The target is gamma-glutamylcyclotransferase from Hyphomicrobiales.

Target sequence: MNYFAYANLMDIDLIHGVAPSAKALSIACLRDYELSFGTTTDGAYNGARLAPVKGAETWGVHYELSESDMAAMDRSAGTDKGHWAHKSIVLHTAAGEVVASTTYDMPNPSAPAGAPAHYVEPLLKGARANKLPPAYIAKLETLLKGA

Starting minibinder sequence: SMSEGEIEEYFRRIKEIIRETVLKVREARERNGLEPFTDEQVQEHTDLIAERAREYVESHQFKDGKILISLEELQRKVRYIVTIHLKTPLQ

Every structure and every effect on binding described here is predicted by computation, and none has been measured.

Trial 1, Glu55Pro in the binder's second helix, is predicted to destabilize the complex. Neither version has a reliable placement on the target, so contacts cannot explain this, though proline may disrupt the helix. The starting design remains the template, the best design so far on which each trial is built.

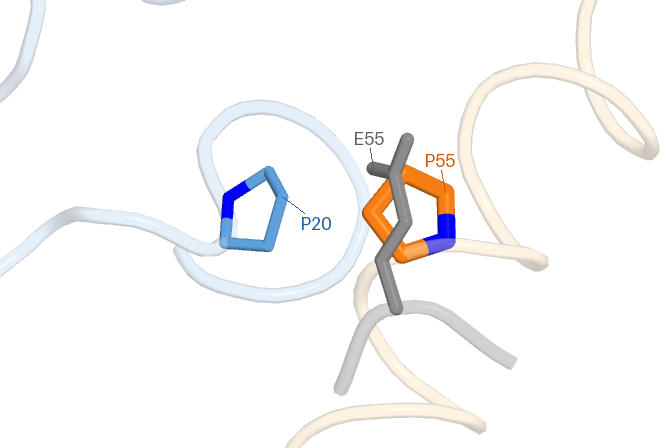
Glu55Pro near target Pro20, with the old side chain in gray, the new one in orange and the target in blue. These views use one predicted model apiece and draw its polar contacts as dashes; only those that persist from model to model count as bonds in the text.

Trial 2, Arg52Val + Lys77Ser, is computed to be unfavorable. These swaps remove positive charges from the second and third helices, but the binder's placement is still too uncertain to say why that matters.

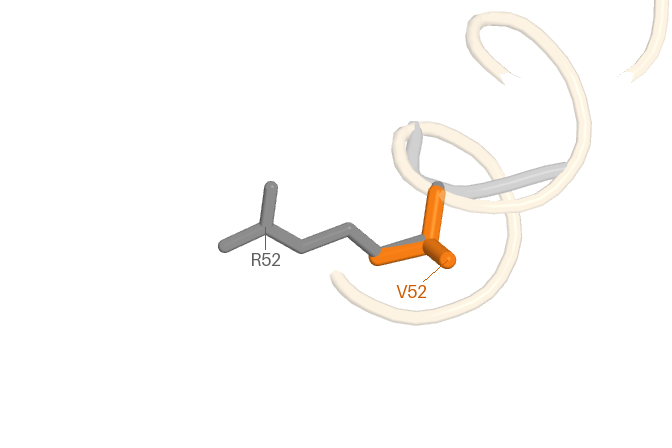
Arg52Val, with the old binder overlaid on the new pose and no target residue close enough to draw.

Trial 3, Ile84Tyr + Gln91Leu, is predicted to stabilize the complex greatly, and a well-defined interface appears. On the third helix, binder Tyr84 hydrogen-bonds to target Asn8 and His118 and rests against target Leu14, His118 and Pro122. At the tip of the tail, binder Leu91 nestles among target Leu9, Ala77, Trp84 and Tyr104, with a backbone hydrogen bond to target Tyr119. Tyrosine plausibly suits a partly polar site and leucine a greasy one, but their contributions cannot be separated. Both enter the template.

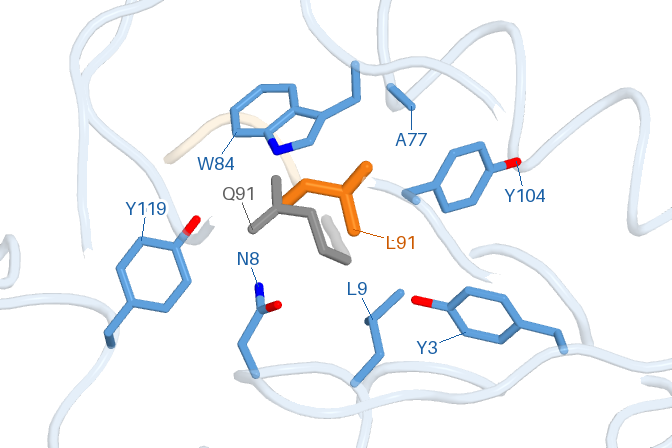
Gln91Leu among target Leu9, Ala77, Trp84, Tyr104 and Tyr119.

For trial 4, Thr88Gln + Leu91Ile, the predicted effect is strongly negative. Binder Gln88 adds a hydrogen bond to target His118, while binder Ile91 keeps most of leucine's contacts but loses target Leu9. Isoleucine branches closer to the backbone and may fill the pocket less well, although either swap could be responsible.

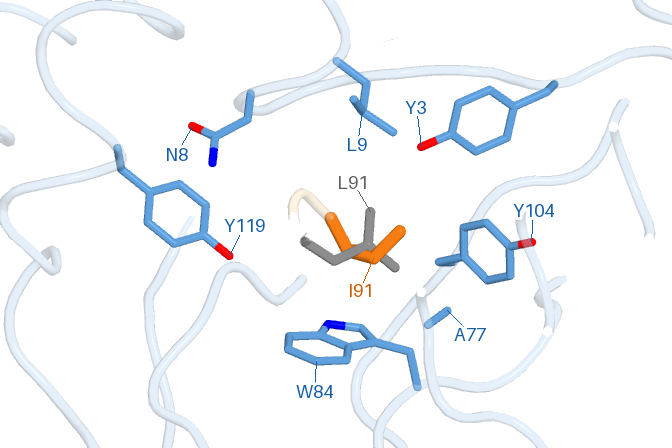
Leu91Ile with target Leu9, Ala77, Trp84 and Tyr104.

Trial 5, Ile49Tyr + Leu90Gly, is computed to be highly unfavorable. Binder position 49 makes no lasting contact with either side chain. Binder Leu90 lies against target Leu9, Val18 and Ser76, whereas glycine only grazes the surface. The binder also shifts, and its Arg52 and Glu55 leave target Pro20.

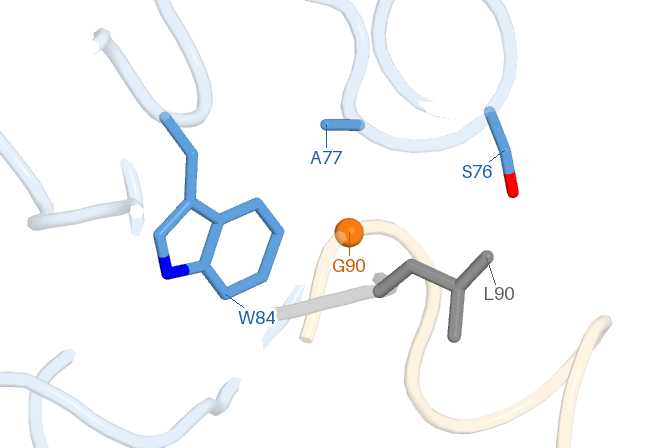
Leu90Gly near target Ser76, Ala77 and Trp84, with the old binder overlaid on the new pose.

In trial 6, Leu90Gly alone is predicted to destabilize the complex sharply. A backbone hydrogen bond to target Ser76 replaces the leucine's nonpolar contacts, and binder Leu91 loses target Leu9. On this template the glycine is enough to do the damage, perhaps by loosening the tail.

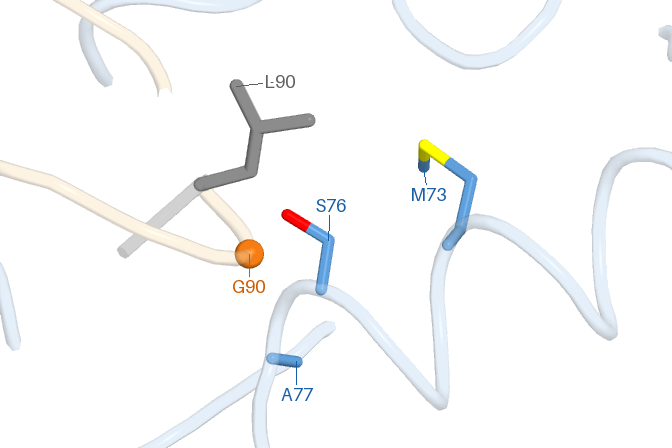
Leu90Gly near target Met73, Ser76 and Ala77, with the old binder superimposed on the new pose.

Trial 7, Thr88His, has a large positive predicted effect. Both residues touch target His118, but a histidine ring may meet that ring over a broader surface. Elsewhere, binder Tyr56, Ile81 and Leu90 gain contacts with target Pro20, Asp13 and Met73, respectively, and binder Arg52 no longer sits near the like charge of target Arg75. His88 joins the template.

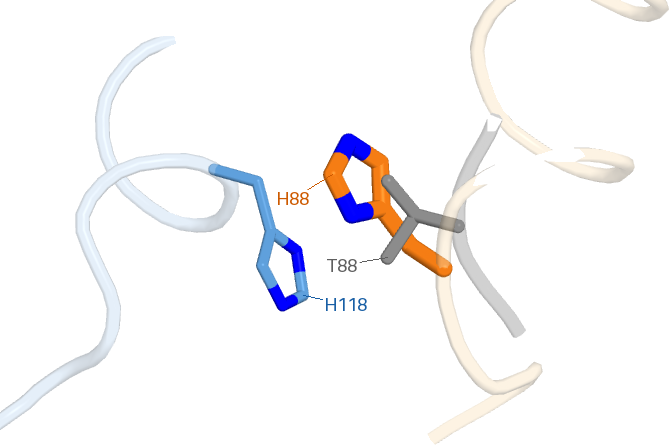
Thr88His beside target His118.

Trial 8, His88Ser, is computed to be very unfavorable. Serine hydrogen-bonds to target His118, yet the new contacts of binder Tyr56 and Ile81 vanish, and binder Tyr84 trades its hydrogen bond with target Asn8 for one with target Glu121. Histidine's size and shape seem to matter more here than an extra hydrogen bond.

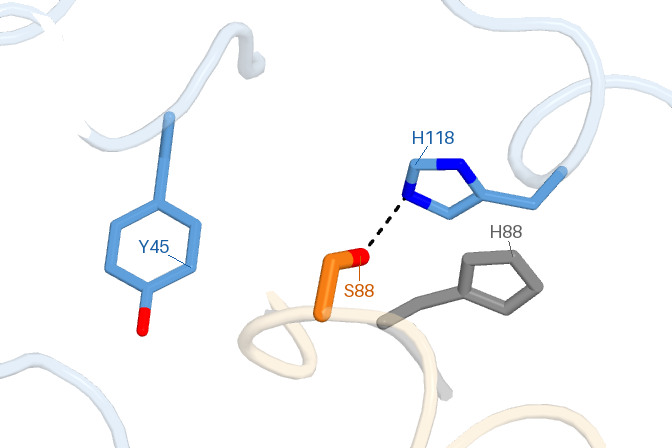
His88Ser with target Tyr45 and His118.

Trial 9, Arg52Met + Lys77Arg, is predicted to destabilize the complex substantially. Binder Arg77 preserves the salt bridge to target Asp13. Binder Met52 still lies against target Val18 and Pro20 but cannot donate arginine's hydrogen bond to the backbone of target Gly17. That loss is a plausible cause, though binder Tyr56, His60 and Tyr80 also lose contacts, and neither swap is isolated.

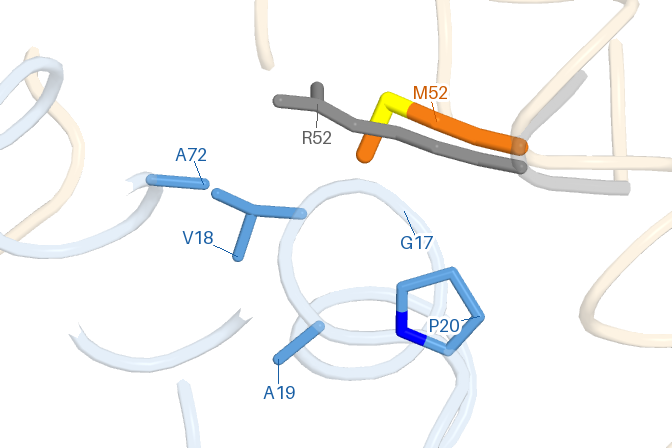
Arg52Met near target Gly17, Val18 and Pro20.

With Glu55Lys + Leu90Tyr in trial 10, the predicted effect is essentially neutral, and the template stays. Binder Lys55 still touches target Pro20 and removes a negative charge near target Asp69. Binder Tyr90 leaves the leucine's site around target Leu9, Val18 and Met73 for target Tyr45 and Trp84. Both swaps may be tolerated, or their effects may cancel.

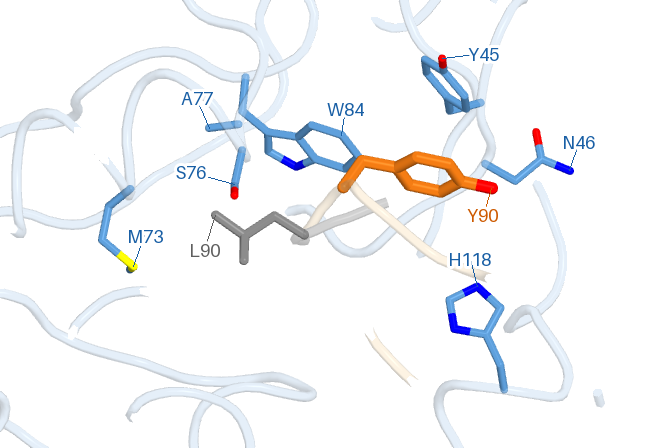
Leu90Tyr with target Tyr45, Met73, Ser76 and Trp84.

Trial 11, Glu55Pro + Leu90Ser, is computed to be strongly unfavorable. Binder Pro55 loses touch with target Pro20, and binder His60 loses its hydrogen bonds to the backbone of target Pro20 and Ala22, as might follow from a distorted helix. Binder Ser90 keeps the backbone hydrogen bond to target Asn8 but exchanges leucine's broad contacts for target Trp84.

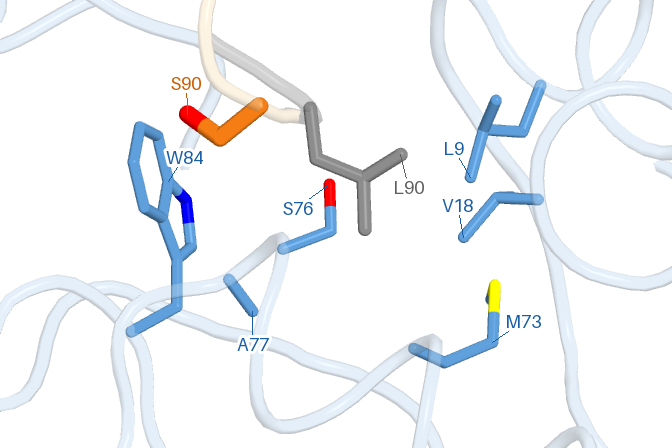
Leu90Ser with target Leu9, Val18, Met73 and Trp84.

Trial 12, Tyr84Leu + Leu90Asp, has a large negative predicted effect, and the binder can no longer be placed reliably. Leucine cannot make the tyrosine's hydrogen bonds to target Asn8 and His118, and aspartate would bring a charge to a mostly nonpolar patch. Either could account for the result.

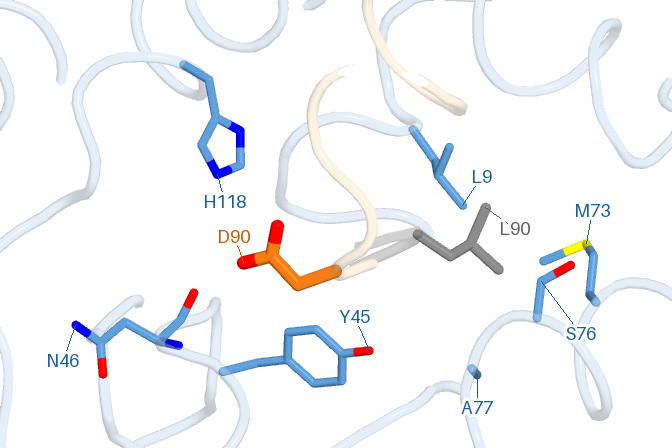
Leu90Asp overlaid on the template's pose, near target Leu9, Tyr45, Met73 and Ser76.

In trial 13, His88Leu + Leu90Phe is predicted to destabilize the complex severely. The modelled arrangement is too uncertain to yield new contacts. Trials 7 and 8 point toward the loss of binder His88, although the bulkier phenylalanine may contribute.

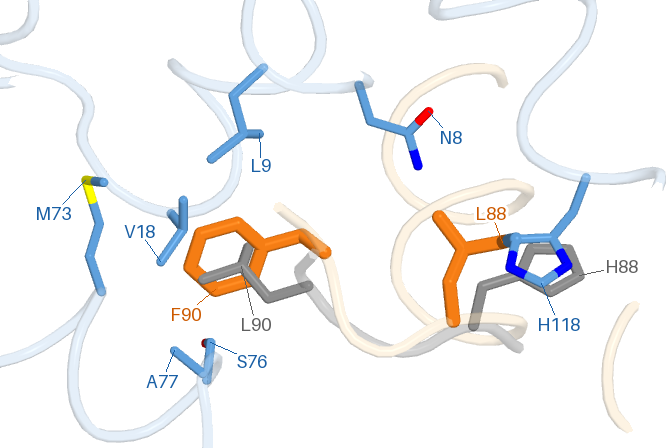
His88Leu + Leu90Phe with target Leu9, Val18, Met73 and His118.

For trial 14, Lys77His + Tyr80Leu, the predicted effect is strongly negative. In the template, binder Lys77 forms a salt bridge with target Asp13, while binder Tyr80 hydrogen-bonds to target Asp11 and leans on target Asp13 and Leu14. The variant has no dependable placement, but a mostly neutral histidine and a leucine are probably poor partners for this acidic patch.

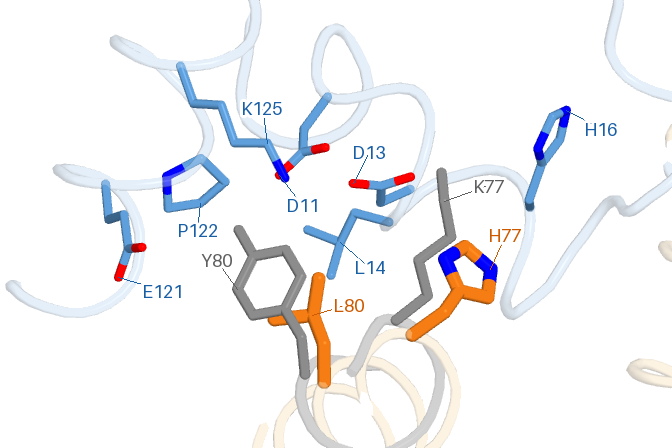
Lys77His + Tyr80Leu near target Asp11, Asp13 and Leu14.

Trial 15, Ile49Tyr + Leu90Gly, is computed to be favorable, and both swaps enter the template. Their own contacts explain little: binder Tyr49 only brushes target Gly17, and binder Gly90 gives up the leucine's snug fit. The gain may arise elsewhere, as binder His60 now hydrogen-bonds to target His16 and binder His85 reaches target Val18. The same pair is highly unfavorable in trial 5, whose template differs only in having Thr88, so its predicted effect depends on that binder position.

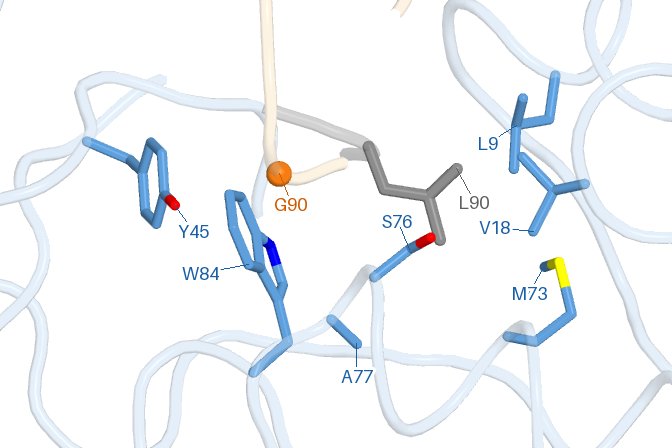
Leu90Gly with target Leu9, Val18, Tyr45, Ser76 and Trp84.

Trial 16, Tyr80Gln + Ile81Asn, is predicted to destabilize the complex. Binder Asn81 gains a hydrogen bond to the backbone of target Asp13, but binder Gln80 hardly reaches the surface, losing the tyrosine's hold on target Asp11 and Leu14. Together with trial 14, this suggests that both ring and hydroxyl are useful, though neither trial changes the tyrosine alone.

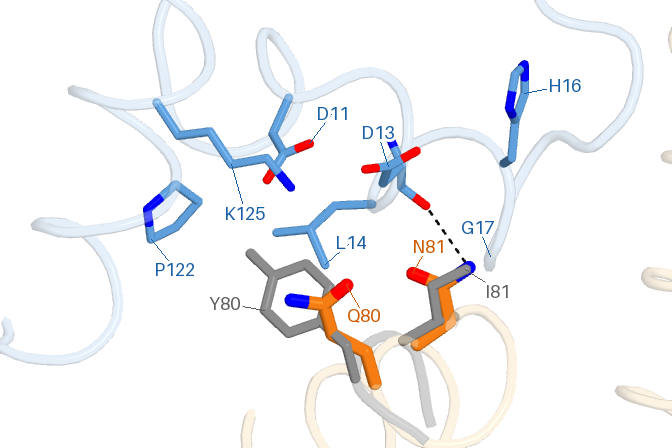
Tyr80Gln + Ile81Asn with target Asp11, Asp13, Leu14 and Gly17.

Trial 17, His85Ile + Gly90Met, has a negative predicted effect. Binder His85 hydrogen-bonds to the backbone of target Leu14 and contacts target Leu14, Gly17 and Val18, of which isoleucine retains only Gly17. Binder Met90 settles against target Ser76, apparently too little compensation, and binder His60 parts from target His16.

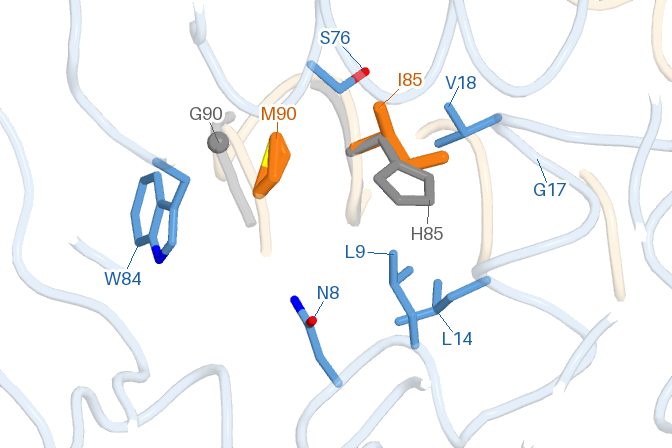
His85Ile + Gly90Met with target Leu14, Gly17, Val18 and Ser76.

The best design overall is that of trial 15, carrying Ile49Tyr + Ile84Tyr + Thr88His + Leu90Gly + Gln91Leu. It has a confidently modelled interface and is predicted to form a far more stable complex than the starting design.

Final sequence: SMSEGEIEEYFRRIKEIIRETVLKVREARERNGLEPFTDEQVQEHTDLYAERAREYVESHQFKDGKILISLEELQRKVRYIVTYHLKHPGL

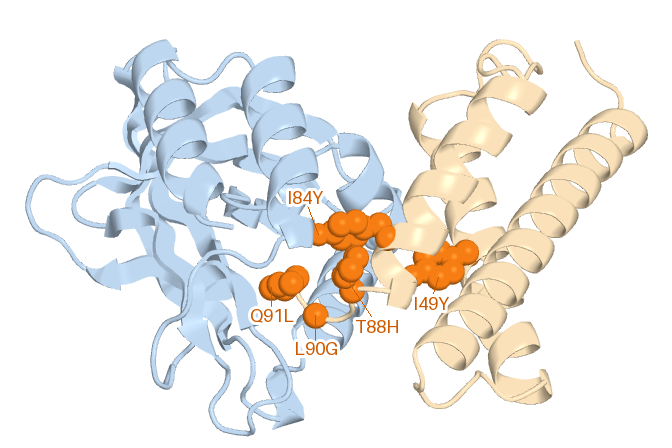
The whole final complex, with the target in pale blue, the binder in pale orange and side chains that differ from the start as orange spheres.

Against this target, the predictions favor a binder anchored by its third helix and tail. They favor tyrosine at binder position 84 to bridge target Asn8 and His118, histidine at 88 against target His118, and leucine at 91 in the pocket of target Ala77, Trp84 and Tyr104. Of these, only the histidine is supported by single swaps.

Paired swaps suggest keeping binder Lys77 and Tyr80 for the acidic patch at target Asp11 and Asp13, and binder Arg52 and His85 for hydrogen bonds to the target's backbone, a role that binder His60 also plays in the model. Binder position 90 depends on context: leucine is favored over glycine alongside Thr88, while glycine does well alongside His88 and Tyr49. The predictions argue against proline in the second helix and, more tentatively, against aspartate at binder position 90 or isoleucine at 91. They also discourage trading a well-seated ring for a smaller polar side chain, even when the variant gains a hydrogen bond.